Mutating a minibinder against a putative pyridoxamine 5'-phosphate oxidase domain

The binder covers a patch of β-strands and the helices flanking it on the target, a putative pyridoxamine 5'-phosphate oxidase domain-containing protein from Nevskiaceae. The binder has 87 residues; its first helix lies across the strands, and its second runs alongside.

Target sequence: MPDSSSVLIDADTARFLLSGLSIGVAARDAAGRPSIARACGLRLPPDRSSLRVLVVRDQALDLLADVEALGMAAAVFSEVSSHRTLQIKSTQTRVEPADGDDLAALDAQVERFAATLDAIGHAPEFTAALLGQRGQAIAAIVMRPEQVYSQTPGPGAGARLKG

Starting binder: MDLIELIRAFFRESFSEVDPLIDFFEQHGVSSEDVLEAVKKFLKQEIEIFLAAPNSKDSKKVEEELEKEKKEFLEELKRQMKEEEEQ

Here is the predicted structure of the unmutated complex.
């Protein structure tokens, strides 16, 4: 039986989430108008109780406003080599300014994503284009995971894995 | 990798983020028109980011190809959403 205090993101899932994935985030406003932004980093606390999804503030203004208003977000994490994809949803999401550990996580994300792309033959300037946002103001979208879905293309796409 | 392949890789990776998020929007009753507008805004921003990168070269040719890829993607998405509505 699921425990409401149990951690939805197990160690294997956290390792996957931190393996250099392509990350997108979505929310909507009260009128149902959607917003989307790319995330440039991810950090999990050691207990894996939340996700800190890092965005360039100026590239995510509508998304951040929508999260602040409704506390609702979905994040998608895709491995470029295999198309393995997870979606994580939350109705307990807030916005915080980035801290120093978040900024270190940006650097780690760039390094890991670049390694993933290099392994499948993509040029390093592709990573720089997508994630090279040093010097920009960063916000953390802090999600408490409530559901985890597989969105890997194929027969199991859309399956609820947890929550 | 040549420039065209790089551009196509860029759009494939941007698409990998968008497609599952469209499902999220549909689950919350967001209209197809509003979803298409949000995707259009996202892709426009992604093109602007790509063109601003320090390693971007031949920016006019790159911009023309990126706009072509964006147009083709949006037309295909619109077509898929219209087919789903007609079922």
């Amino acid at each position: 039986m699921p425990d409401s205090s149990s951690v939805l993101i197990d160690a294997d899932t956290a390792r996957f989430l931190l393996s250099g994935l392509s990350i997108g985030v979505a929310a909507r406003d009260a009128a149902g108008r959607p917003s989307i932004a790319r995330a440039c980093g991810l950090r999990l606390p050691p207990d894996r109780s939340s996700l800190r999804v890092l965005v360039v503030r100026d590239q995510a203004l509508d998304l951040l406003a929508d999260v602040e208003a409704l506390g609702m977000a979905a994040a998608v994490f895709s491995e470029v080599s295999s198309h393995r994809t997870l979606q994580i949803k939350s109705t307990q999401t807030r916005v915080e300014p980035a801290d120093g550990d978040d900024l270190a996580a940006l650097d780690a994300q760039v390094e890991r994503f670049a390694a993933t792309l290099d392994a499948i033959g993509h040029a390093p300037e592709f990573t720089a284009a997508l994630l090279g946002q040093r010097g920009q103001a960063i916000a953390a979208i802090v999600m408490r995971p409530e559901q985890v879905y597989s969105q890997t293309p194929g027969p199991g796409a859309g399956a609820r894995l947890k929550g | 990798m040549d420039l065209i392949e790089l551009i196509r890789a860029f759009f494939r990776e941007s698409f990998s983020e968008v497609d599952p998020l469209i499902d999220f929007f549909e689950q919350h009753g967001v209209s197809s028109e509003d979803v298409l507008e949000a995707v259009k805004k996202f892709l426009k921003q992604e093109i602007e980011i790509f063109l601003a990168a320090p390693n971007s070269k031949d920016s006019k040719k790159v911009e023309e190809e990126l706009e072509k890829e964006k147009k083709e993607f949006l037309e295909e998405l619109k077509r898929q959403m219209k087919e789903e509505e007609e079922q």

All structures and effects here are computed predictions, and none has been confirmed by experiment. Each candidate is compared with the reference, the best design so far, beginning with the starting binder. Mutations always refer to binder residues.

The first candidate combines A9→T and A38→W. In the binder, A9 rests against target H122, and A38 on the second helix against target P34. The pair is predicted to diminish binding sharply and yields no reliable bound arrangement. Tryptophan may be too large for the space alanine occupies, although the two effects cannot be separated.

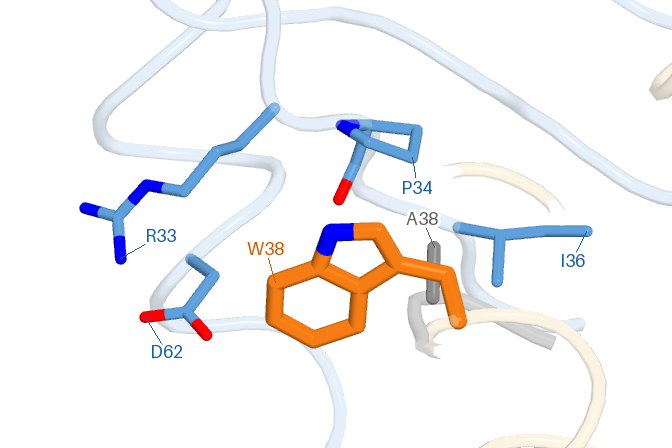
A38→W near target R33, P34, I36 and D62, with the old side chain in gray, the new one in orange and target residues in blue. In every panel, a dashed line is a polar contact in that particular model; only those that persist from model to model count as bonds in the text.

Next come E17→R and D34→I. Binder E17 hydrogen-bonds to target S22 and the I23 backbone and forms a salt bridge with target R38, while binder D34 touches target P34. Predicted affinity is about unchanged. The arginine keeps the hydrogen bonds but brings positive charge close to R38, and the isoleucine contacts target R33 and P34. Binder E13 now pairs with R38, which may compensate. The reference stays.

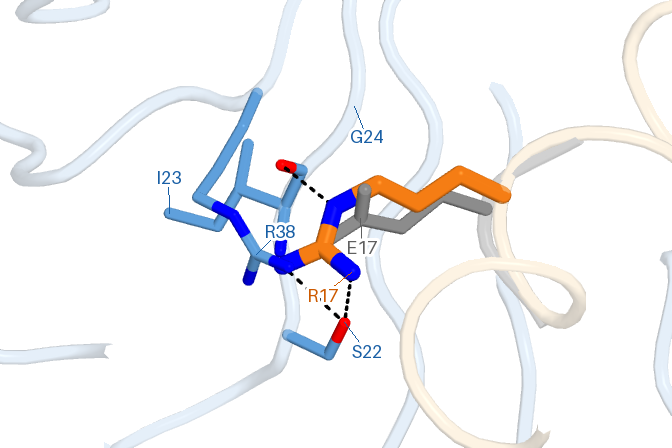
E17→R with target S22, I23, G24 and R38.

S14→P replaces a serine in the first helix that hydrogen-bonds to target R38. This candidate ranks far lower, and its placement on the target is uncertain. Proline lacks both the hydroxyl and the backbone NH that a helix relies on, so it probably distorts the helix as well as removing the bond.

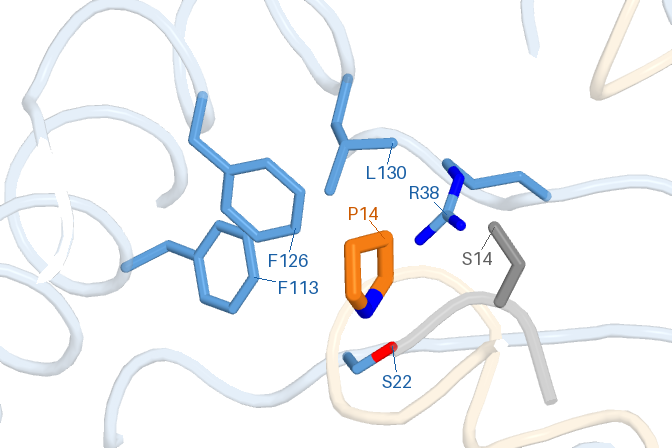
S14→P, laid onto the earlier design's pose, with target S22, R38, F113, F126 and L130.

V30→W and V39→M enlarge two valines: one in a loop against target P34, the other only grazing target I36. The result is expected to be a weaker binder. With no dependable model of the complex, crowding is only a guess, and neither mutation can be singled out.

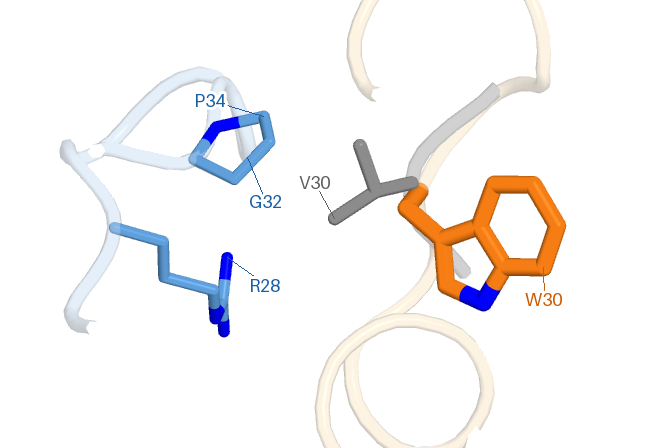
V30→W with target R28, G32 and P34.

F25→M exchanges a ring that sits on target A26, P34 and I36 for a flexible chain. Predicted affinity decreases. Methionine still reaches P34 and I36 but loses A26, and new contacts from binder H28 and V30 to target R28 do not make up the difference. A broad, rigid ring seems to fill this nonpolar patch better.

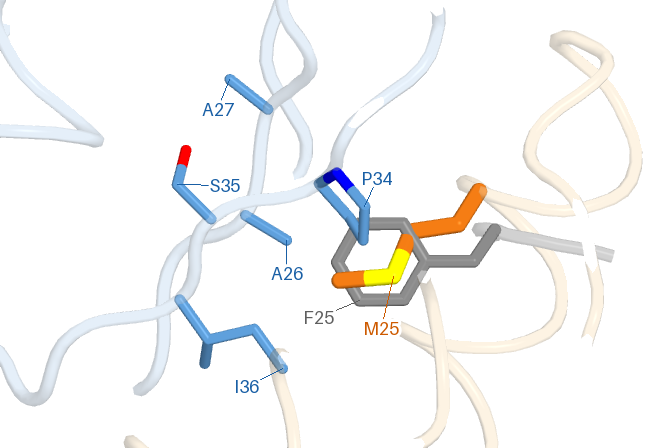
F25→M with target A26, A27, P34, S35 and I36.

A38→Y revisits the alanine facing target P34, this time alone. The mutation is computed to be strongly unfavorable, and the binder finds no convincing position. Both large aromatics tried here give this result, suggesting that the second helix lies too close to the target to admit a ring.

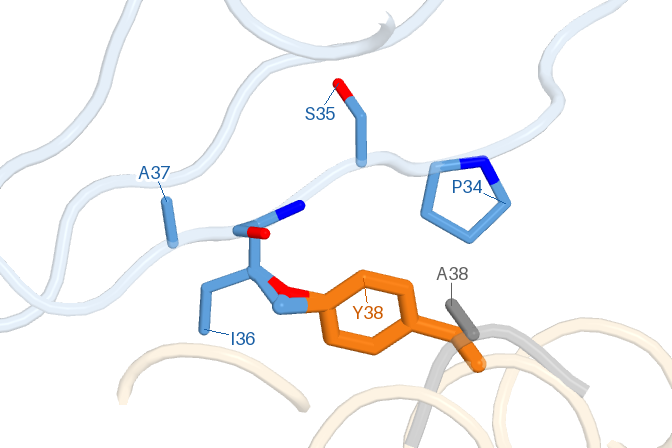
A38→Y with target P34, S35, I36 and A37.

P20→I changes a proline within the first helix that contacts target V76 and Q151 and makes a backbone hydrogen bond to target Q87. It is predicted to boost binding greatly and becomes the reference. Isoleucine lies against all of those residues, and its branched side chain likely covers the strand surface better while restoring a backbone NH to the helix. Elsewhere, binder M1 and L6 gain target I120 and L117, while the salt bridge from binder E17 to target R38 disappears.

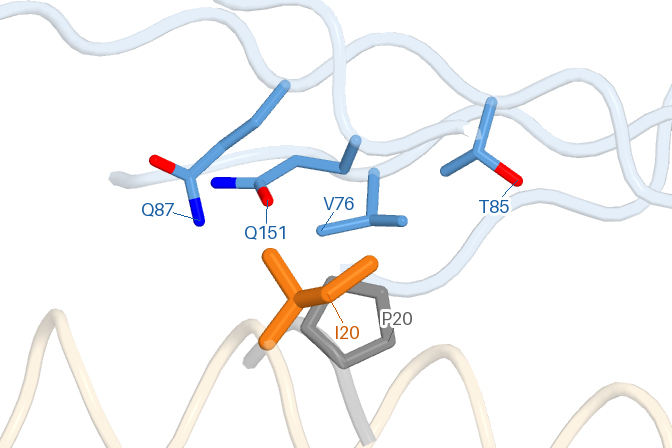
P20→I with target V76, T85, Q87 and Q151.

E13→V and S16→H follow. In the new reference, binder E13 hydrogen-bonds to target S78 and H83 and leans on target V80, whereas binder S16 has no consistent partner. This candidate ranks higher, so both mutations are carried forward. Valine retains only the nonpolar contact with V80, and histidine hydrogen-bonds to target T85 and meets target P153. The added reach at position 16 is a plausible cause, but it is not tested alone.

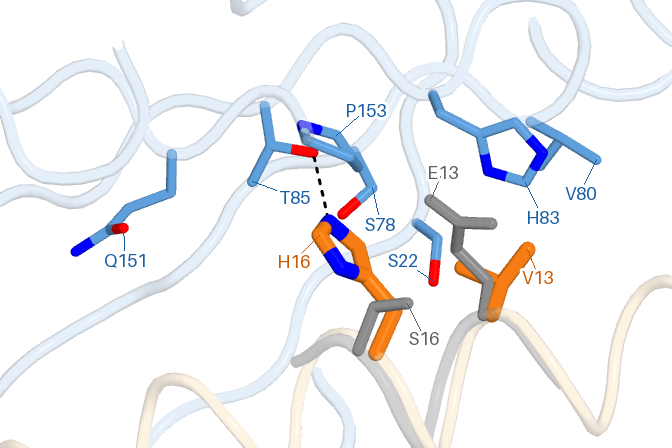
E13→V and S16→H with target S78, V80, H83, T85 and P153.

D19→A and D58→M remove aspartates from the first and third helices, neither in regular contact with the target. The pair is predicted to diminish binding. The replacements also make no lasting contact, and binder E17 even regains its salt bridge with target R38, so the interface does not explain the decline.

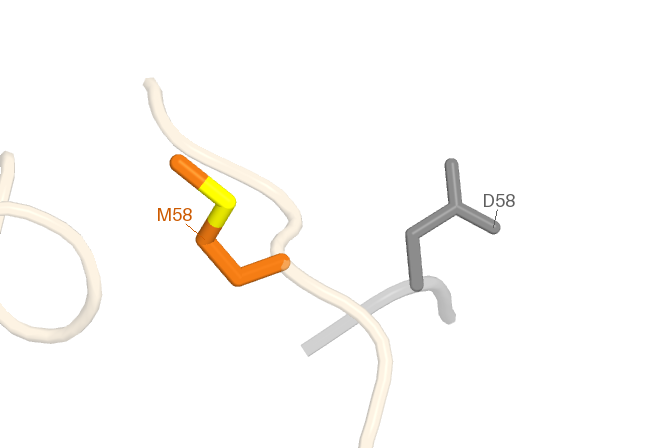
D58→M, with no target residue close enough to be drawn.

L21→F puts a ring in place of a leucine lying on target A26 and V76. The candidate ranks level with the reference and is not kept. Phenylalanine additionally covers target G24, V25, I36 and A74, while binder E17 loses some packing against target S22. The small residues of these strands appear to leave room for a ring, but wider contact alone brings no predicted gain.

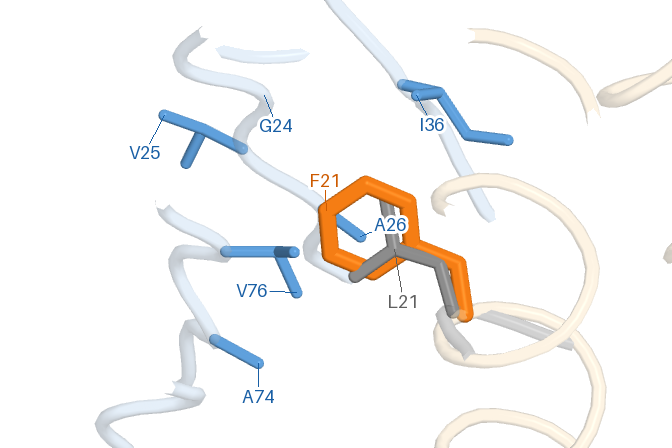
L21→F with target G24, V25, A26, I36, A74 and V76.

Another candidate pairs V13→I, at the valine touching target V80, with L21→F over target A26 and V76. Predicted affinity again holds steady, and the reference remains. The isoleucine extends to target H83 and the ring spreads as before, but binder F24 loses target A73 and binder E17 again loosens against target S22. Gains and losses may cancel.

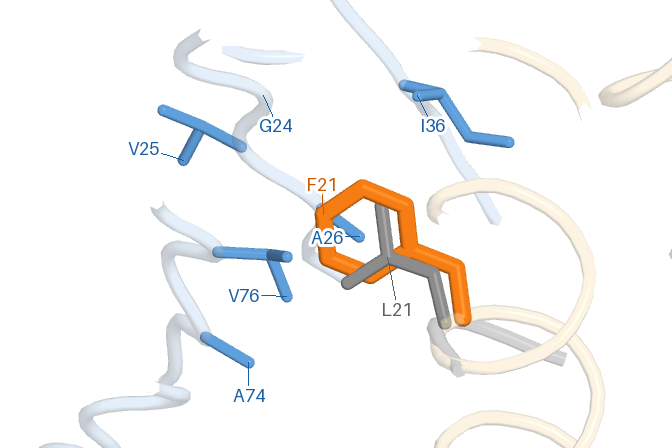
L21→F, made alongside V13→I, with target G24, V25, A26, I36, A74 and V76.

L6→H and F10→M alter the early part of the first helix. Binder L6 contacts target L117, I120 and F126, and binder F10 nestles among target S22, R38, V80, F113, F126 and L130. The pair is computed to be neutral and is set aside. Histidine holds only L117, and methionine keeps V80, F113 and F126. This hydrophobic region seems tolerant, perhaps because methionine preserves its central contacts.

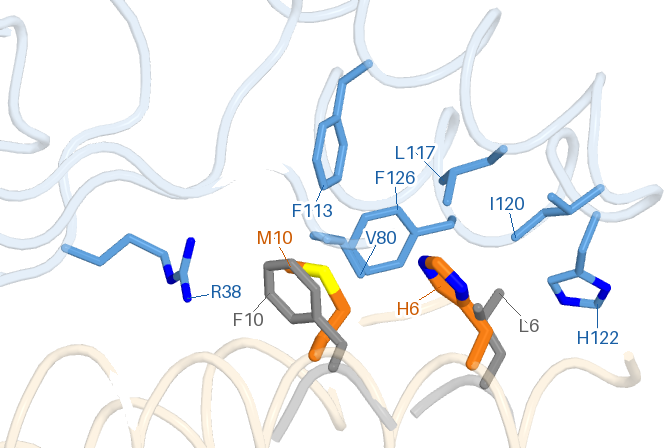
F10→M and L6→H with target V80, F113, L117, I120 and F126.

L3→I changes a residue that merely brushes target A123 and F126, while E17→V removes a glutamate that hydrogen-bonds to target S22 and S78. This design is expected to be a weaker binder. The isoleucine has no persistent contact, and valine retains only target V76. Since the earlier arginine kept a bond to S22 without a predicted loss, hydrogen bonding may matter more than charge at position 17, although both tests include a second mutation.

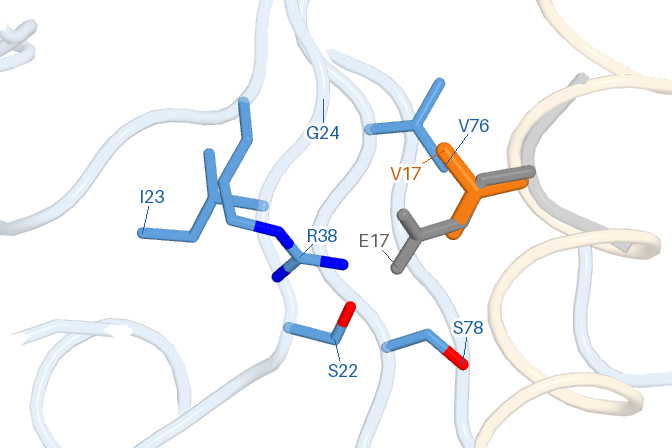
E17→V with target S22, R38, V76 and S78.

F25→Y adds a hydroxyl to the ring on target A26, P34 and I36, and E46→R reverses the charge of a salt-bridge partner of target R38. Predicted affinity decreases steeply. Tyrosine preserves the packing and adds hydrogen bonds to the backbone of target A27 and S35, but the new arginine sits beside R38. Repulsion is the likelier culprit, though a cost for burying the hydroxyl cannot be excluded.

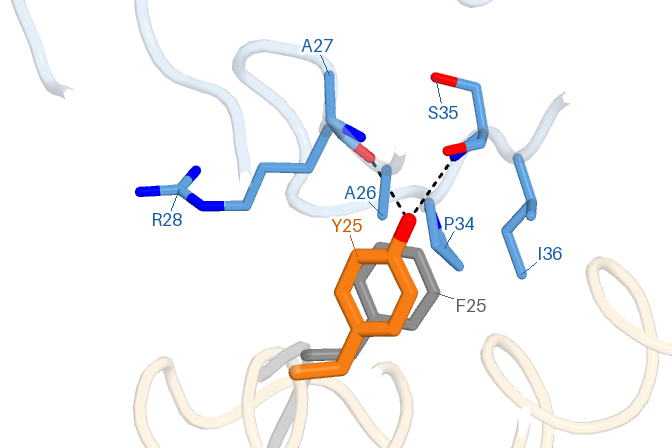
F25→Y with target A26, A27, P34, S35 and I36.

D34→G and F42→E both fall in the second helix, where D34 meets target P34 and F42 covers target I36, A37 and R38. The combination is computed to be highly unfavorable. Glycine scarcely reaches P34, and glutamate stays by I36 and A37 without pairing with R38. Placing a charge on this nonpolar surface probably hurts, and glycine may also loosen the helix.

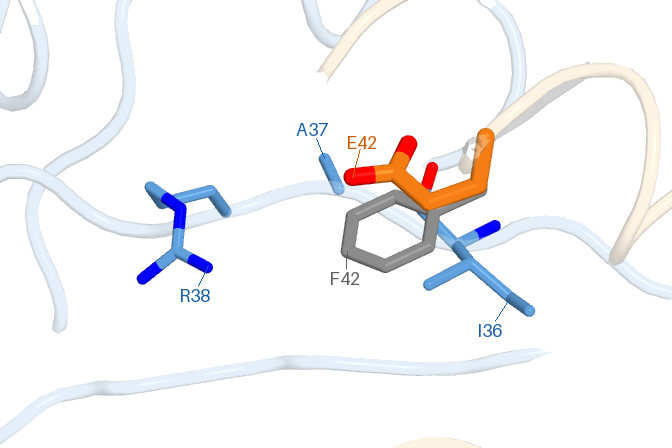
F42→E with target I36, A37 and R38.

L21→F returns at the leucine over target A26 and V76, now with P54→V at a loop proline that has no stable target contact. The candidate is expected to be a stronger binder and becomes the reference. The ring makes its familiar broad contact, while the valine stays off the target. Binder M1 and H16 gain hydrogen bonds to the backbone of target I120 and Q151, and binder E17 recovers target R38 as binder S14 releases it. Because L21→F alone is neutral, the loop change may help indirectly or in concert with the ring; its own contacts offer no explanation.

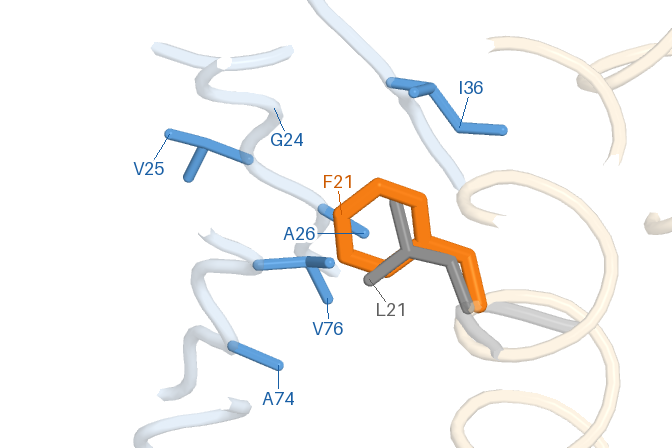
L21→F, made alongside P54→V, with target G24, V25, A26, I36, A74 and V76.

V13→I and I49→F enlarge a valine now only skimming target S22, S78, V80 and H83, and an isoleucine resting on target L130. The ranking hardly moves, so neither is adopted. The new isoleucine contacts V80 and H83, and the ring adds target R38 and Q59. However, binder F50 loses L130, so the extra bulk may simply redistribute the packing.

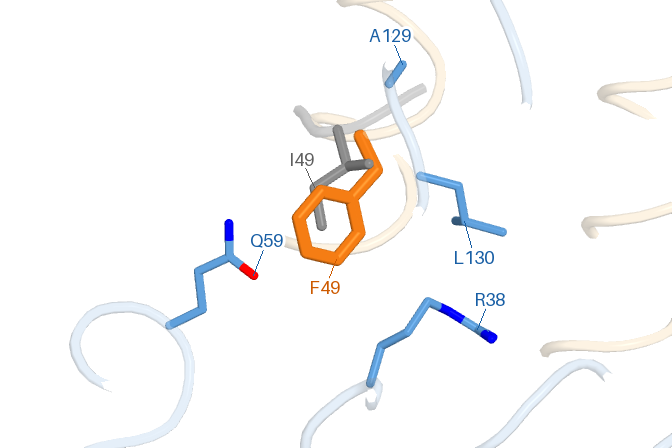
I49→F with target R38, Q59, A129 and L130.

F10→L shrinks the ring surrounded by target S22, R38, V80, F113, F126 and L130. Predicted affinity is essentially the same, and the reference stands. Leucine keeps V80, F113 and F126 and picks up target L117. Together with the methionine result, this suggests that the site accepts hydrophobic side chains of several shapes.

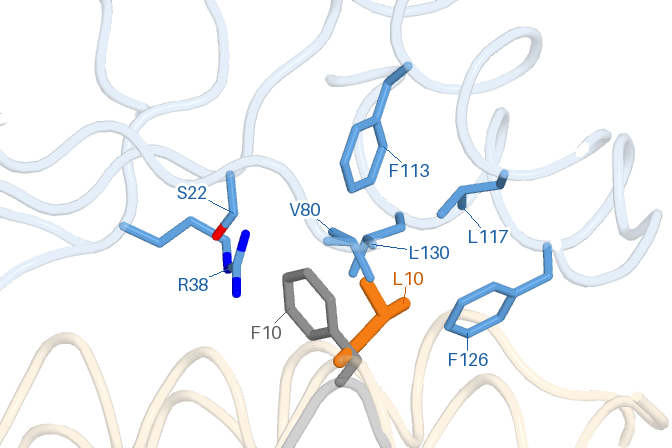
F10→L with target V80, F113, L117, F126 and L130.

The best design overall carries E13→V, S16→H, P20→I, L21→F and P54→V. It ranks far higher than the starting binder, and its interface is predicted with confidence.

Final binder: MDLIELIRAFFRVSFHEVDIFIDFFEQHGVSSEDVLEAVKKFLKQEIEIFLAAVNSKDSKKVEEELEKEKKEFLEELKRQMKEEEEQ

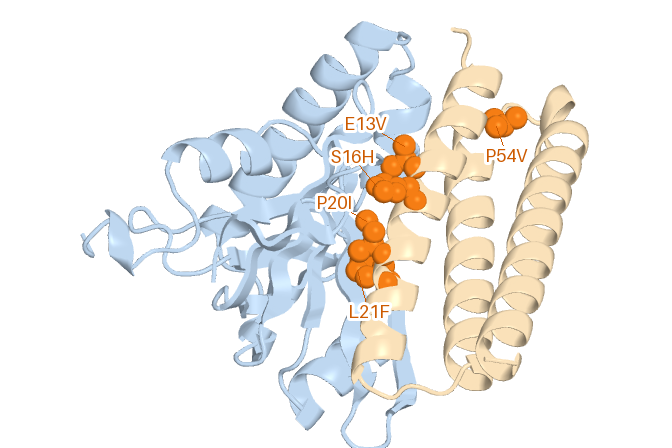
The whole final complex, with the target in pale blue, the binder in pale orange and side chains that differ from the start as orange spheres.

On this target, the predictions favor a hydrophobic helix face laid across the strands. Isoleucine at binder position 20, against target V76, Q87 and Q151, gives the clearest predicted gain. Beside it, position 21 accepts leucine or phenylalanine, binder F24 covers target A26 and A74, and position 25 prefers phenylalanine to methionine. Binder F42 continues this nonpolar layer over target I36 and A37. Near target F113 and F126, position 10 takes phenylalanine, leucine or methionine.

The predictions also favor a few polar partners, though these are supported only by paired mutations: a hydrogen-bonding side chain at binder position 17 for target S22, histidine at 16 for target T85 together with valine at 13, and glutamate at 46 facing target R38. They argue against proline at 14 or 20 in the first helix and against large rings at 38, where alanine fits. Less directly, they discourage tryptophan at 30, glutamate at 42 and arginine at 46.